The target surface covered by this nanobody is a stretch of beta strands and adjoining loops, where acidic, aromatic and aliphatic side chains lie close together. It belongs to an HTH LytTR-type domain-containing protein from Mogibacterium.

Target sequence: MEKDGNGSKDVIPIITKERYCKIKVDEIEFIEQIESMLHIMTIEHQEYIFRGKIEDIVPIISGKSFYRVMKKLVVNFDNVQNMGKSTMNFVSGITYGIGRNNFLKARRAYKNYLYGYPPFLGREERHGSNVAETFEYQGREEDMEEE

Starting nanobody: DVQLVESGGGLVQAGGSLRVSCAASGRTFDDYNFGWFRQAPGKEREFVAAIKTRSNSMYYADSVKGRFTISRDSAKNTVYLQMNSLKPEDTAVYYCAARHPYTSIYWGYDDEYDYWGQGTQVTVSS

In silico complex, binder last:
Amino acid sequence: MEKDGNGSKDVIPIITKERYCKIKVDEIEFIEQIESMLHIMTIEHQEYIFRGKIEDIVPIISGKSFYRVMKKLVVNFDNVQNMGKSTMNFVSGITYGIGRNNFLKARRAYKNYLYGYPPFLGREERHGSNVAETFEYQGREEDMEEE
Amino acid sequence: DVQLVESGGGLVQAGGSLRVSCAASGRTFDDYNFGWFRQAPGKEREFVAAIKTRSNSMYYADSVKGRFTISRDSAKNTVYLQMNSLKPEDTAVYYCAARHPYTSIYWGYDDEYDYWGQGTQVTVSS
Repeated sequence: MEKDGNGSKDVIPIITKERYCKIKVDEIEFIEQIESMLHIMTIEHQEYIFRGKIEDIVPIISGKSFYRVMKKLVVNFDNVQNMGKSTMNFVSGITYGIGRNNFLKARRAYKNYLYGYPPFLGREERHGSNVAETFEYQGREEDMEEE
Repeated sequence: DVQLVESGGGLVQAGGSLRVSCAASGRTFDDYNFGWFRQAPGKEREFVAAIKTRSNSMYYADSVKGRFTISRDSAKNTVYLQMNSLKPEDTAVYYCAARHPYTSIYWGYDDEYDYWGQGTQVTVSS
């Protein structure tokens, strides 16, 4: 008898004035936070948009193949087909471009995922021991807020 | 509301490249999502590519993946379609379309788009 350890059957329930539906977690490609709205894209090119915060769904997707690329973006590595030049290319054919610093971290995390290591849902902790990198970055921004 | 005007169509040999542009006029360019559609003579209009302006995510029809690139320049209120490795079957009128984001929508269906341009002709000779 299976306990509820089967994450492939988990769902995110959506309850709004206009509809009640569910999103199968294993069909999710990425989750975006745009202002007060969550935007969830699935492998069938369907996008769900509803009021909420990424933190509200973290308990549902925790312990699975989800990686937090940046504060406003979580991706499901199970549905990433490959990494491009500065893009994540999803199995649906959607490509997602992100800033250079976040991309390099995501590509490293994706490599580890391909080797069987679980991805991180939170931002990667910085070691912070390199003062020279701090100087190099003070005039450059990773563009995490323009969206 | 937004008004869309395509340009950059023309005649090109098979294997060549062409870029078409879609100039958007209106005060809310960044609030729209954009798509390119095309219609060949005697055929129904078909989806080519779409871009979500606020997240920089893109979707392509299988027939153009790897050959076409959709992009935007928000400073110029312009959406582009770069078409490489063109084939005679790419000959069509190319339409730019725009929509506001909505819940539970499919990017590739033309009835999801509220605003349309007049189209620009692309002809690929063999």

Residues are numbered sequentially along each chain, without an antibody numbering scheme. Every structure here is computed, and every effect on binding is an estimate that no experiment has checked. Each variant is compared with the parent sequence, the best design up to that point. The first parent is the starting nanobody, which has no reliable placement on the target.

With Asn56 to Asp in the binder's CDR2 loop, the predicted interaction loses strength against the parent. The mutation turns a neutral amide into a negative charge, but neither sequence docks convincingly, so contacts cannot explain the loss. Asn56 stays.

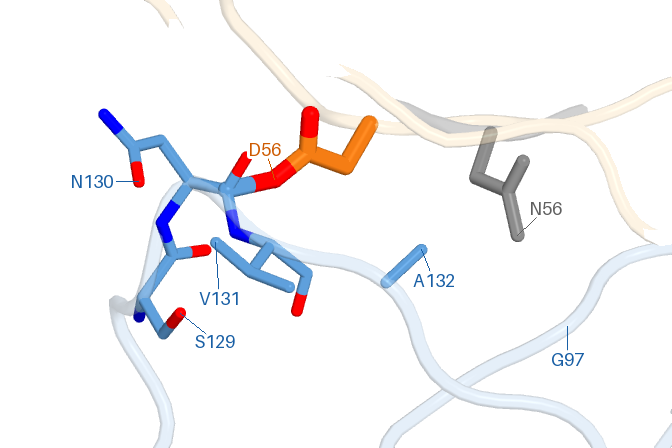
Asn56 to Asp with target Gly97 and Ser129 to Ala132, showing the old side chain in gray, the new one in orange and target residues in blue. Here and below, any dashes link polar atoms that lie close in one sampled model; the description keeps to bonds found in a majority of the models.

Tyr106 to Arg, in CDR3, appears favorable to predicted binding. The nanobody now takes a defined position, with Arg106 just grazing target Glu44, His45 and Gln46. A positive charge may suit the neighborhood of Glu44, although such light contact is only a partial explanation. This variant becomes the parent.

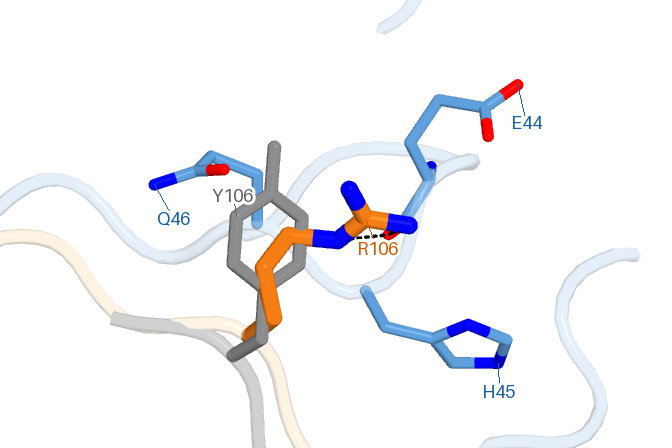
Tyr106 to Arg with target Glu44, His45 and Gln46.

With Asn56 to Ala, predicted binding holds about steady. Alanine gives up the side-chain hydrogen bond to the backbone of target Gly97, but keeps the backbone-to-backbone bond there and still rests against Tyr96 and Gly97. Elsewhere, the backbone of binder Ile105 gains a hydrogen bond to target Gln46. The amide seems dispensable, but without a gain the parent keeps it.

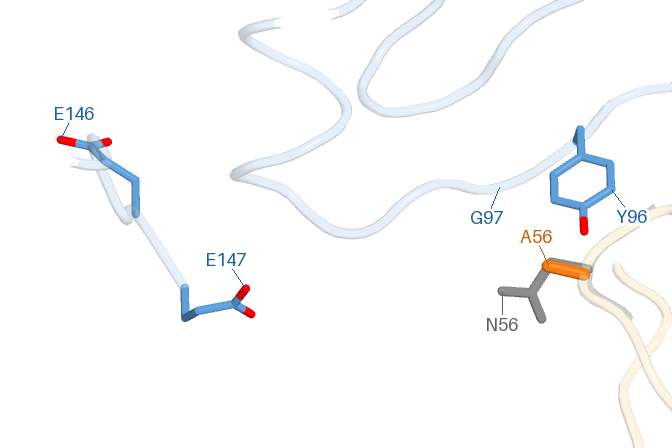
Asn56 to Ala with target Tyr96, Gly97, Glu146 and Glu147.

The binder bearing Ser55 to Ala is expected to stick far worse than the parent. In CDR2, Ser55 hydrogen-bonds to target Glu32 and lies against Tyr96, whereas the alanine variant has no dependable placement. Only a hydroxyl is removed, which suggests that its bond to the carboxylate is an important anchor. Ser55 stays.

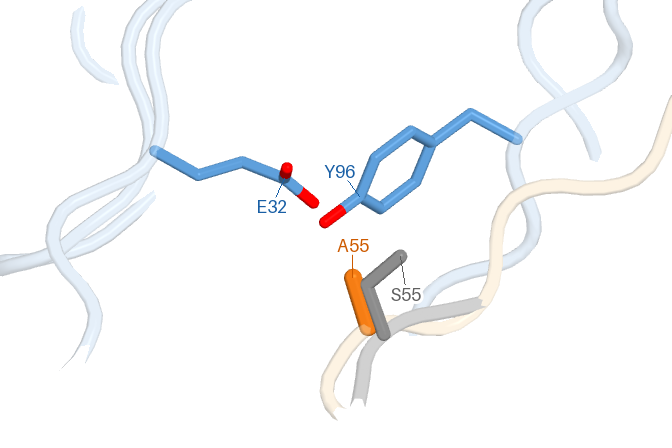
Ser55 to Ala with target Glu32 and Tyr96.

For Lys52 to Asn with Tyr59 to Trp, both in CDR2, the computed change in binding is a large decrease. Lys52 forms salt bridges with target Glu32 and Glu47, and both hydrogen-bonds to and leans on His39. Tyr59 hydrogen-bonds to target His45 and fits against His45, Gly93 and Ile94. The variant no longer docks reliably and is dropped. Asparagine lacks lysine's charge and reach, but this pair alone cannot assign the blame.

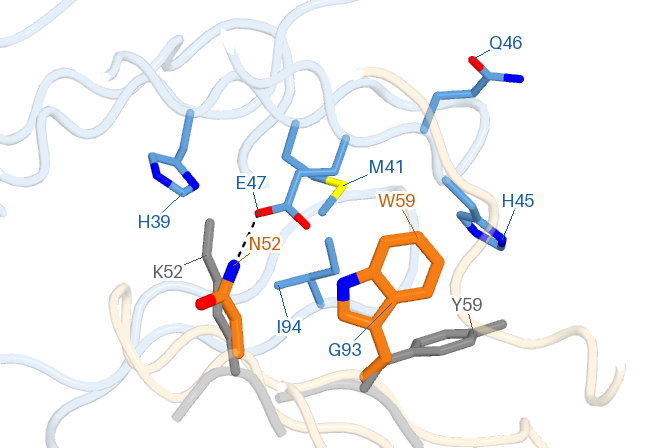
Lys52 to Asn and Tyr59 to Trp with target His39, His45, Glu47, Gly93 and Ile94.

Ser57 to Lys with Met58 to Gly gives a modeled interaction far weaker than the parent's. In CDR2, Ser57 nestles against target Phe30 and Tyr96, while Met58 pairs its backbone with that of Thr95. The variant finds no settled position. Lysine may crowd the aromatic rings, or glycine may loosen the paired backbone. Neither is kept.

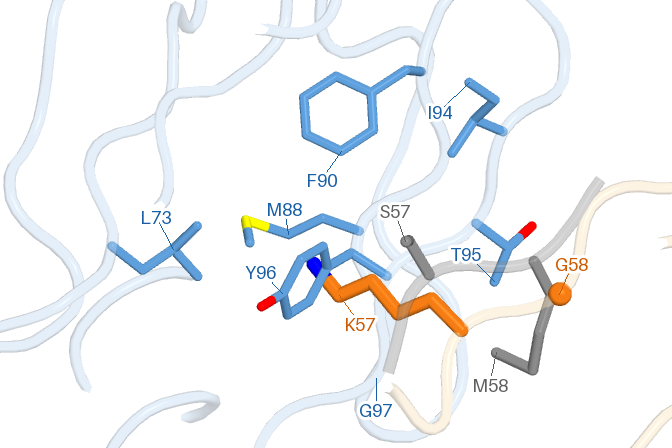
Ser57 to Lys and Met58 to Gly, overlaid on the parent's pose, with target Phe90 and Ile94 to Gly97.

Ser55 to Ala with Arg106 to Phe appears highly unfavorable to predicted binding. The pair removes the hydroxyl that binds target Glu32 and the charge near Glu44, and reliable docking disappears. Since Ala55 does this much harm alone, the result says little about Phe106. The parent is unchanged.

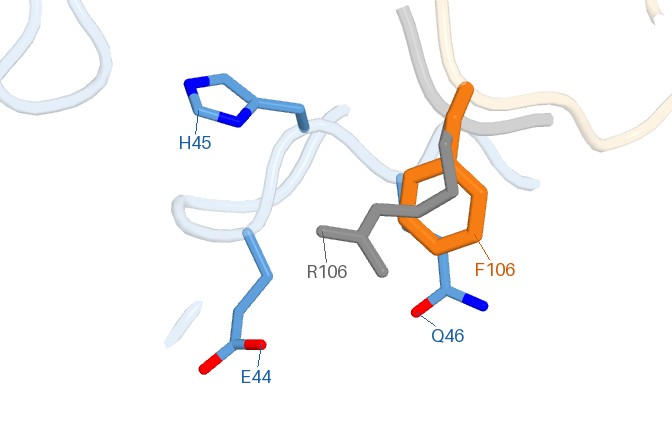
Arg106 to Phe with target Glu44, His45 and Gln46.

With Ile105 to Ser and Trp107 to Leu in CDR3, predicted binding worsens. Both positions keep their backbone bonds, to target Glu47 and His45 respectively, and the Ser105 backbone adds one to Gln46. However, Trp107 covers target Met41 and Ile94, while leucine reaches only Met41. Binder Lys52 also stops leaning on target His39. Reduced hydrophobic cover is a plausible cause, though neither mutation is tested alone. Both are discarded.

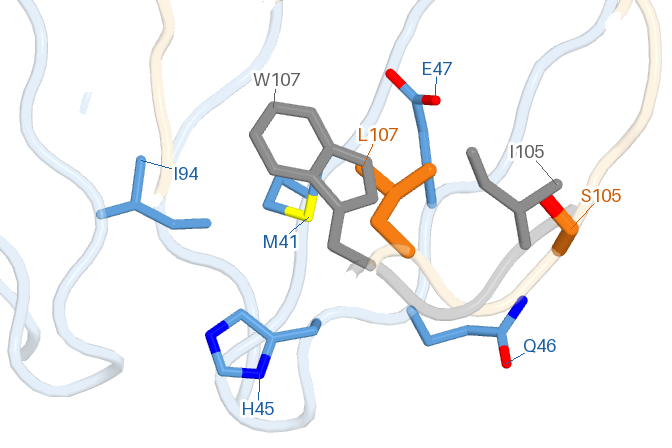
Ile105 to Ser and Trp107 to Leu with target Met41, His45, Gln46, Glu47 and Ile94.

The binder bearing Tyr59 to Trp alone is expected to stick about as well as the parent. Tryptophan reproduces tyrosine's hydrogen bond to target His45 and its fit against His45, Gly93 and Ile94, and the binder's Ile105 backbone picks up a bond to target Gln46. This tolerance points to Lys52 to Asn as the source of the earlier pair's collapse. Tyr59 stays.

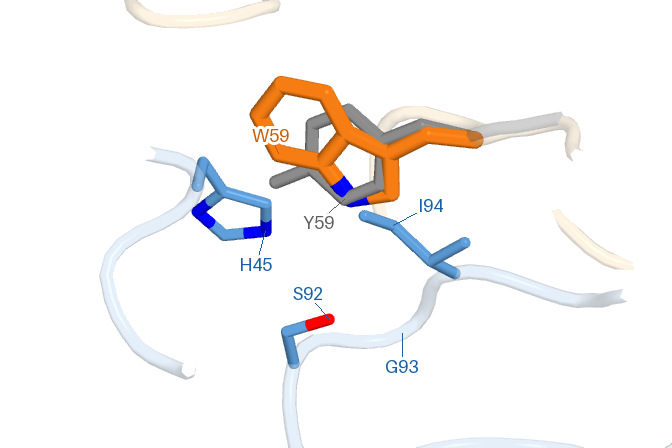
Tyr59 to Trp with target His45, Ser92, Gly93 and Ile94.

For Ser57 to Asp, the computed change in binding is a steep decrease. The variant has no trustworthy placement and is dropped. Aspartate would push a charge against target Phe30 and Tyr96, near the acidic Glu32. Together with the lysine variant, this suggests that the site prefers something small and uncharged.

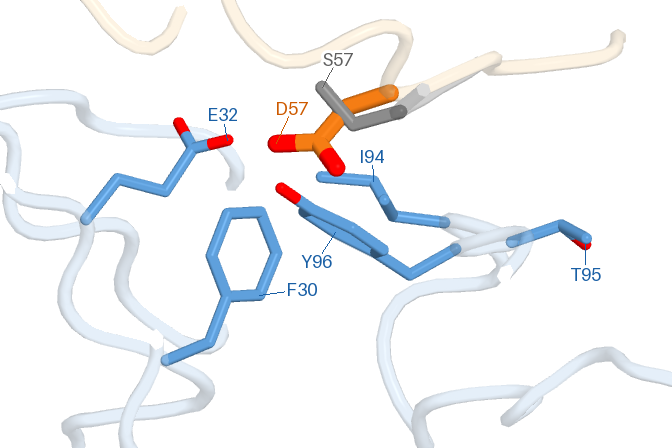
Ser57 to Asp, overlaid on the parent's pose, with target Phe30, Glu32 and Ile94 to Tyr96.

With Tyr59 to His, the modeled interaction loses strength. Histidine still touches target His45, Gly93 and Ile94, but trades the hydrogen bond to His45 for one to the Gly93 backbone. Tyrosine and tryptophan both make the His45 bond, so their longer reach probably matters. The parent stands.

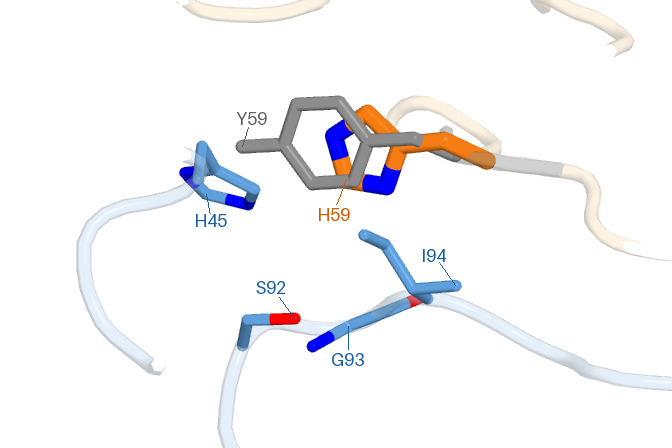
Tyr59 to His with target His45, Ser92, Gly93 and Ile94.

Tyr59 to Pro appears very unfavorable to predicted binding. The variant cannot be placed with confidence. Proline offers neither an aromatic face nor a hydrogen bond for target His45, and it may distort the neighboring backbone that pairs with Thr95. Tyr59 is retained.

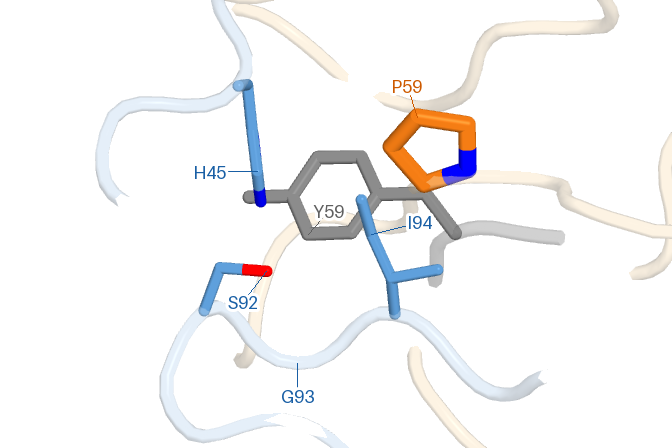
Tyr59 to Pro with target His45, Ser92, Gly93 and Ile94.

With Tyr102 to Trp and Ile105 to Gly in CDR3, predicted binding improves greatly. Tyr102 has no consistent contact, whereas Trp102 lies across target Ile34, Met37 and His39. Gly105 preserves the backbone pairing with target Glu47. In addition, binder Ser104 gains a hydrogen bond to the backbone of target Ile49, and Arg106 gains a salt bridge with Glu44. The indole probably buries a hydrophobic patch, and glycine may let the loop settle, but their contributions cannot be separated. Both enter the parent.

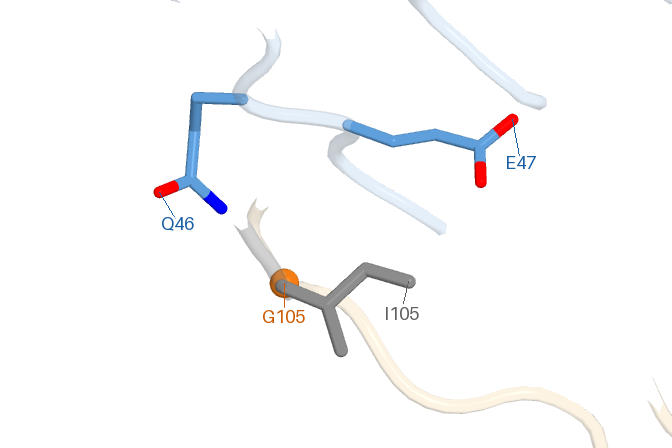
Ile105 to Gly with target Gln46 and Glu47.

The binder bearing Ser57 to Ala and Met58 to Ile is expected to stick better than the parent. In this parent, Ser57 touches only target Tyr96, while Ala57 meets Phe30 as well. Ile58 keeps the backbone pairing with target Thr95 and adds a further hydrogen bond from its backbone to that residue. A methyl group plausibly suits the aromatic rings, and beta-branched isoleucine favors an extended chain, so either could help. Both are carried forward.

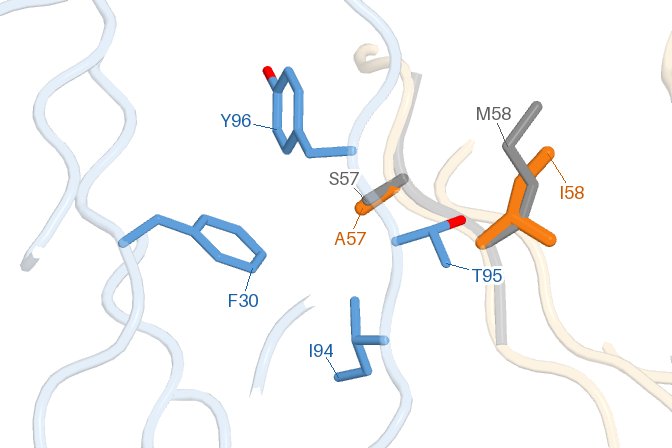
Ser57 to Ala and Met58 to Ile with target Phe30, Ile94, Thr95 and Tyr96.

For Thr103 to Val with Gly108 to Arg in CDR3, the computed change in binding is a decrease. Valine, like threonine, only brushes target Ile49. Arg108 rests on target His45, where glycine has no lasting contact. Binder Lys65 gains a hydrogen bond to the backbone of target Gly93 and Trp107 gains contact with Glu47, while Ile58 loses its added bond to Thr95. These mostly additive changes do not explain the decline, and the pair is dropped.

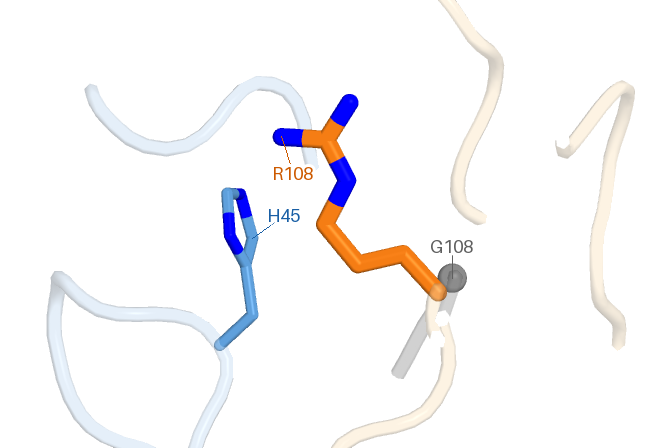
Gly108 to Arg with target His45.

With Thr103 to Val and Ser104 to Asp, the modeled interaction keeps about the strength of the parent's. Val103 again only skims target Ile49. Asp104 preserves serine's hydrogen bond to the Ile49 backbone, adds a salt bridge with target Arg19 and touches Tyr48, while binder Ile58 again loses its added bond to Thr95. Gains and losses may cancel. The shared valine casts some suspicion on Arg108 in the previous variant, though Asp104 could be masking a cost. The parent is unchanged.

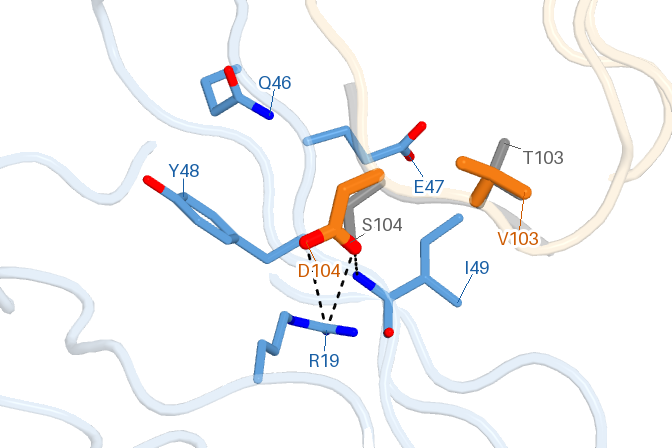
Thr103 to Val and Ser104 to Asp with target Arg19 and Gln46 to Ile49.

The best design overall combines Ser57 to Ala, Met58 to Ile, Tyr102 to Trp, Ile105 to Gly and Tyr106 to Arg. It has a confidently modeled interface and is predicted to bind far better than the starting nanobody.

Final sequence: DVQLVESGGGLVQAGGSLRVSCAASGRTFDDYNFGWFRQAPGKEREFVAAIKTRSNAIYYADSVKGRFTISRDSAKNTVYLQMNSLKPEDTAVYYCAARHPWTSGRWGYDDEYDYWGQGTQVTVSS

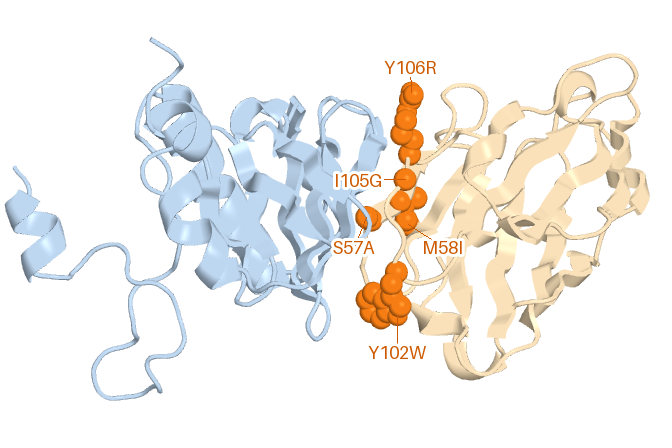
The final complex, with the target in pale blue, the binder in pale orange and side chains that differ from the start as orange spheres.

For this target, the predictions favor a binder that pairs backbones along two strand edges: CDR2 positions 56 and 58 with target Gly97 and Thr95, and CDR3 positions 105 and 107 with target Glu47 and His45. The acidic side chains are best met by positive charges and hydrogen-bond donors, with binder Lys52 serving target Glu32 and Glu47, and Ser55 serving Glu32. Binder Arg54 also pairs with target Glu35, though it is never varied. Arginine is preferred over tyrosine at binder position 106, where it finally rests on target His45 and Gln46.

The predictions also favor large aromatic side chains on the binder: Trp102 over target Ile34, Met37 and His39, Trp107 over Met41 and Ile94, and tyrosine or tryptophan at 59 to reach His45. Position 57 appears to need a small, neutral residue against target Phe30 and Tyr96. The changes to avoid are removing the charge at 52 or the hydroxyl at 55, placing a charge at 57, and using histidine or proline at 59. Glycine at 58, leucine at 107 and arginine at 108 are also suspect, although each is seen only alongside another mutation.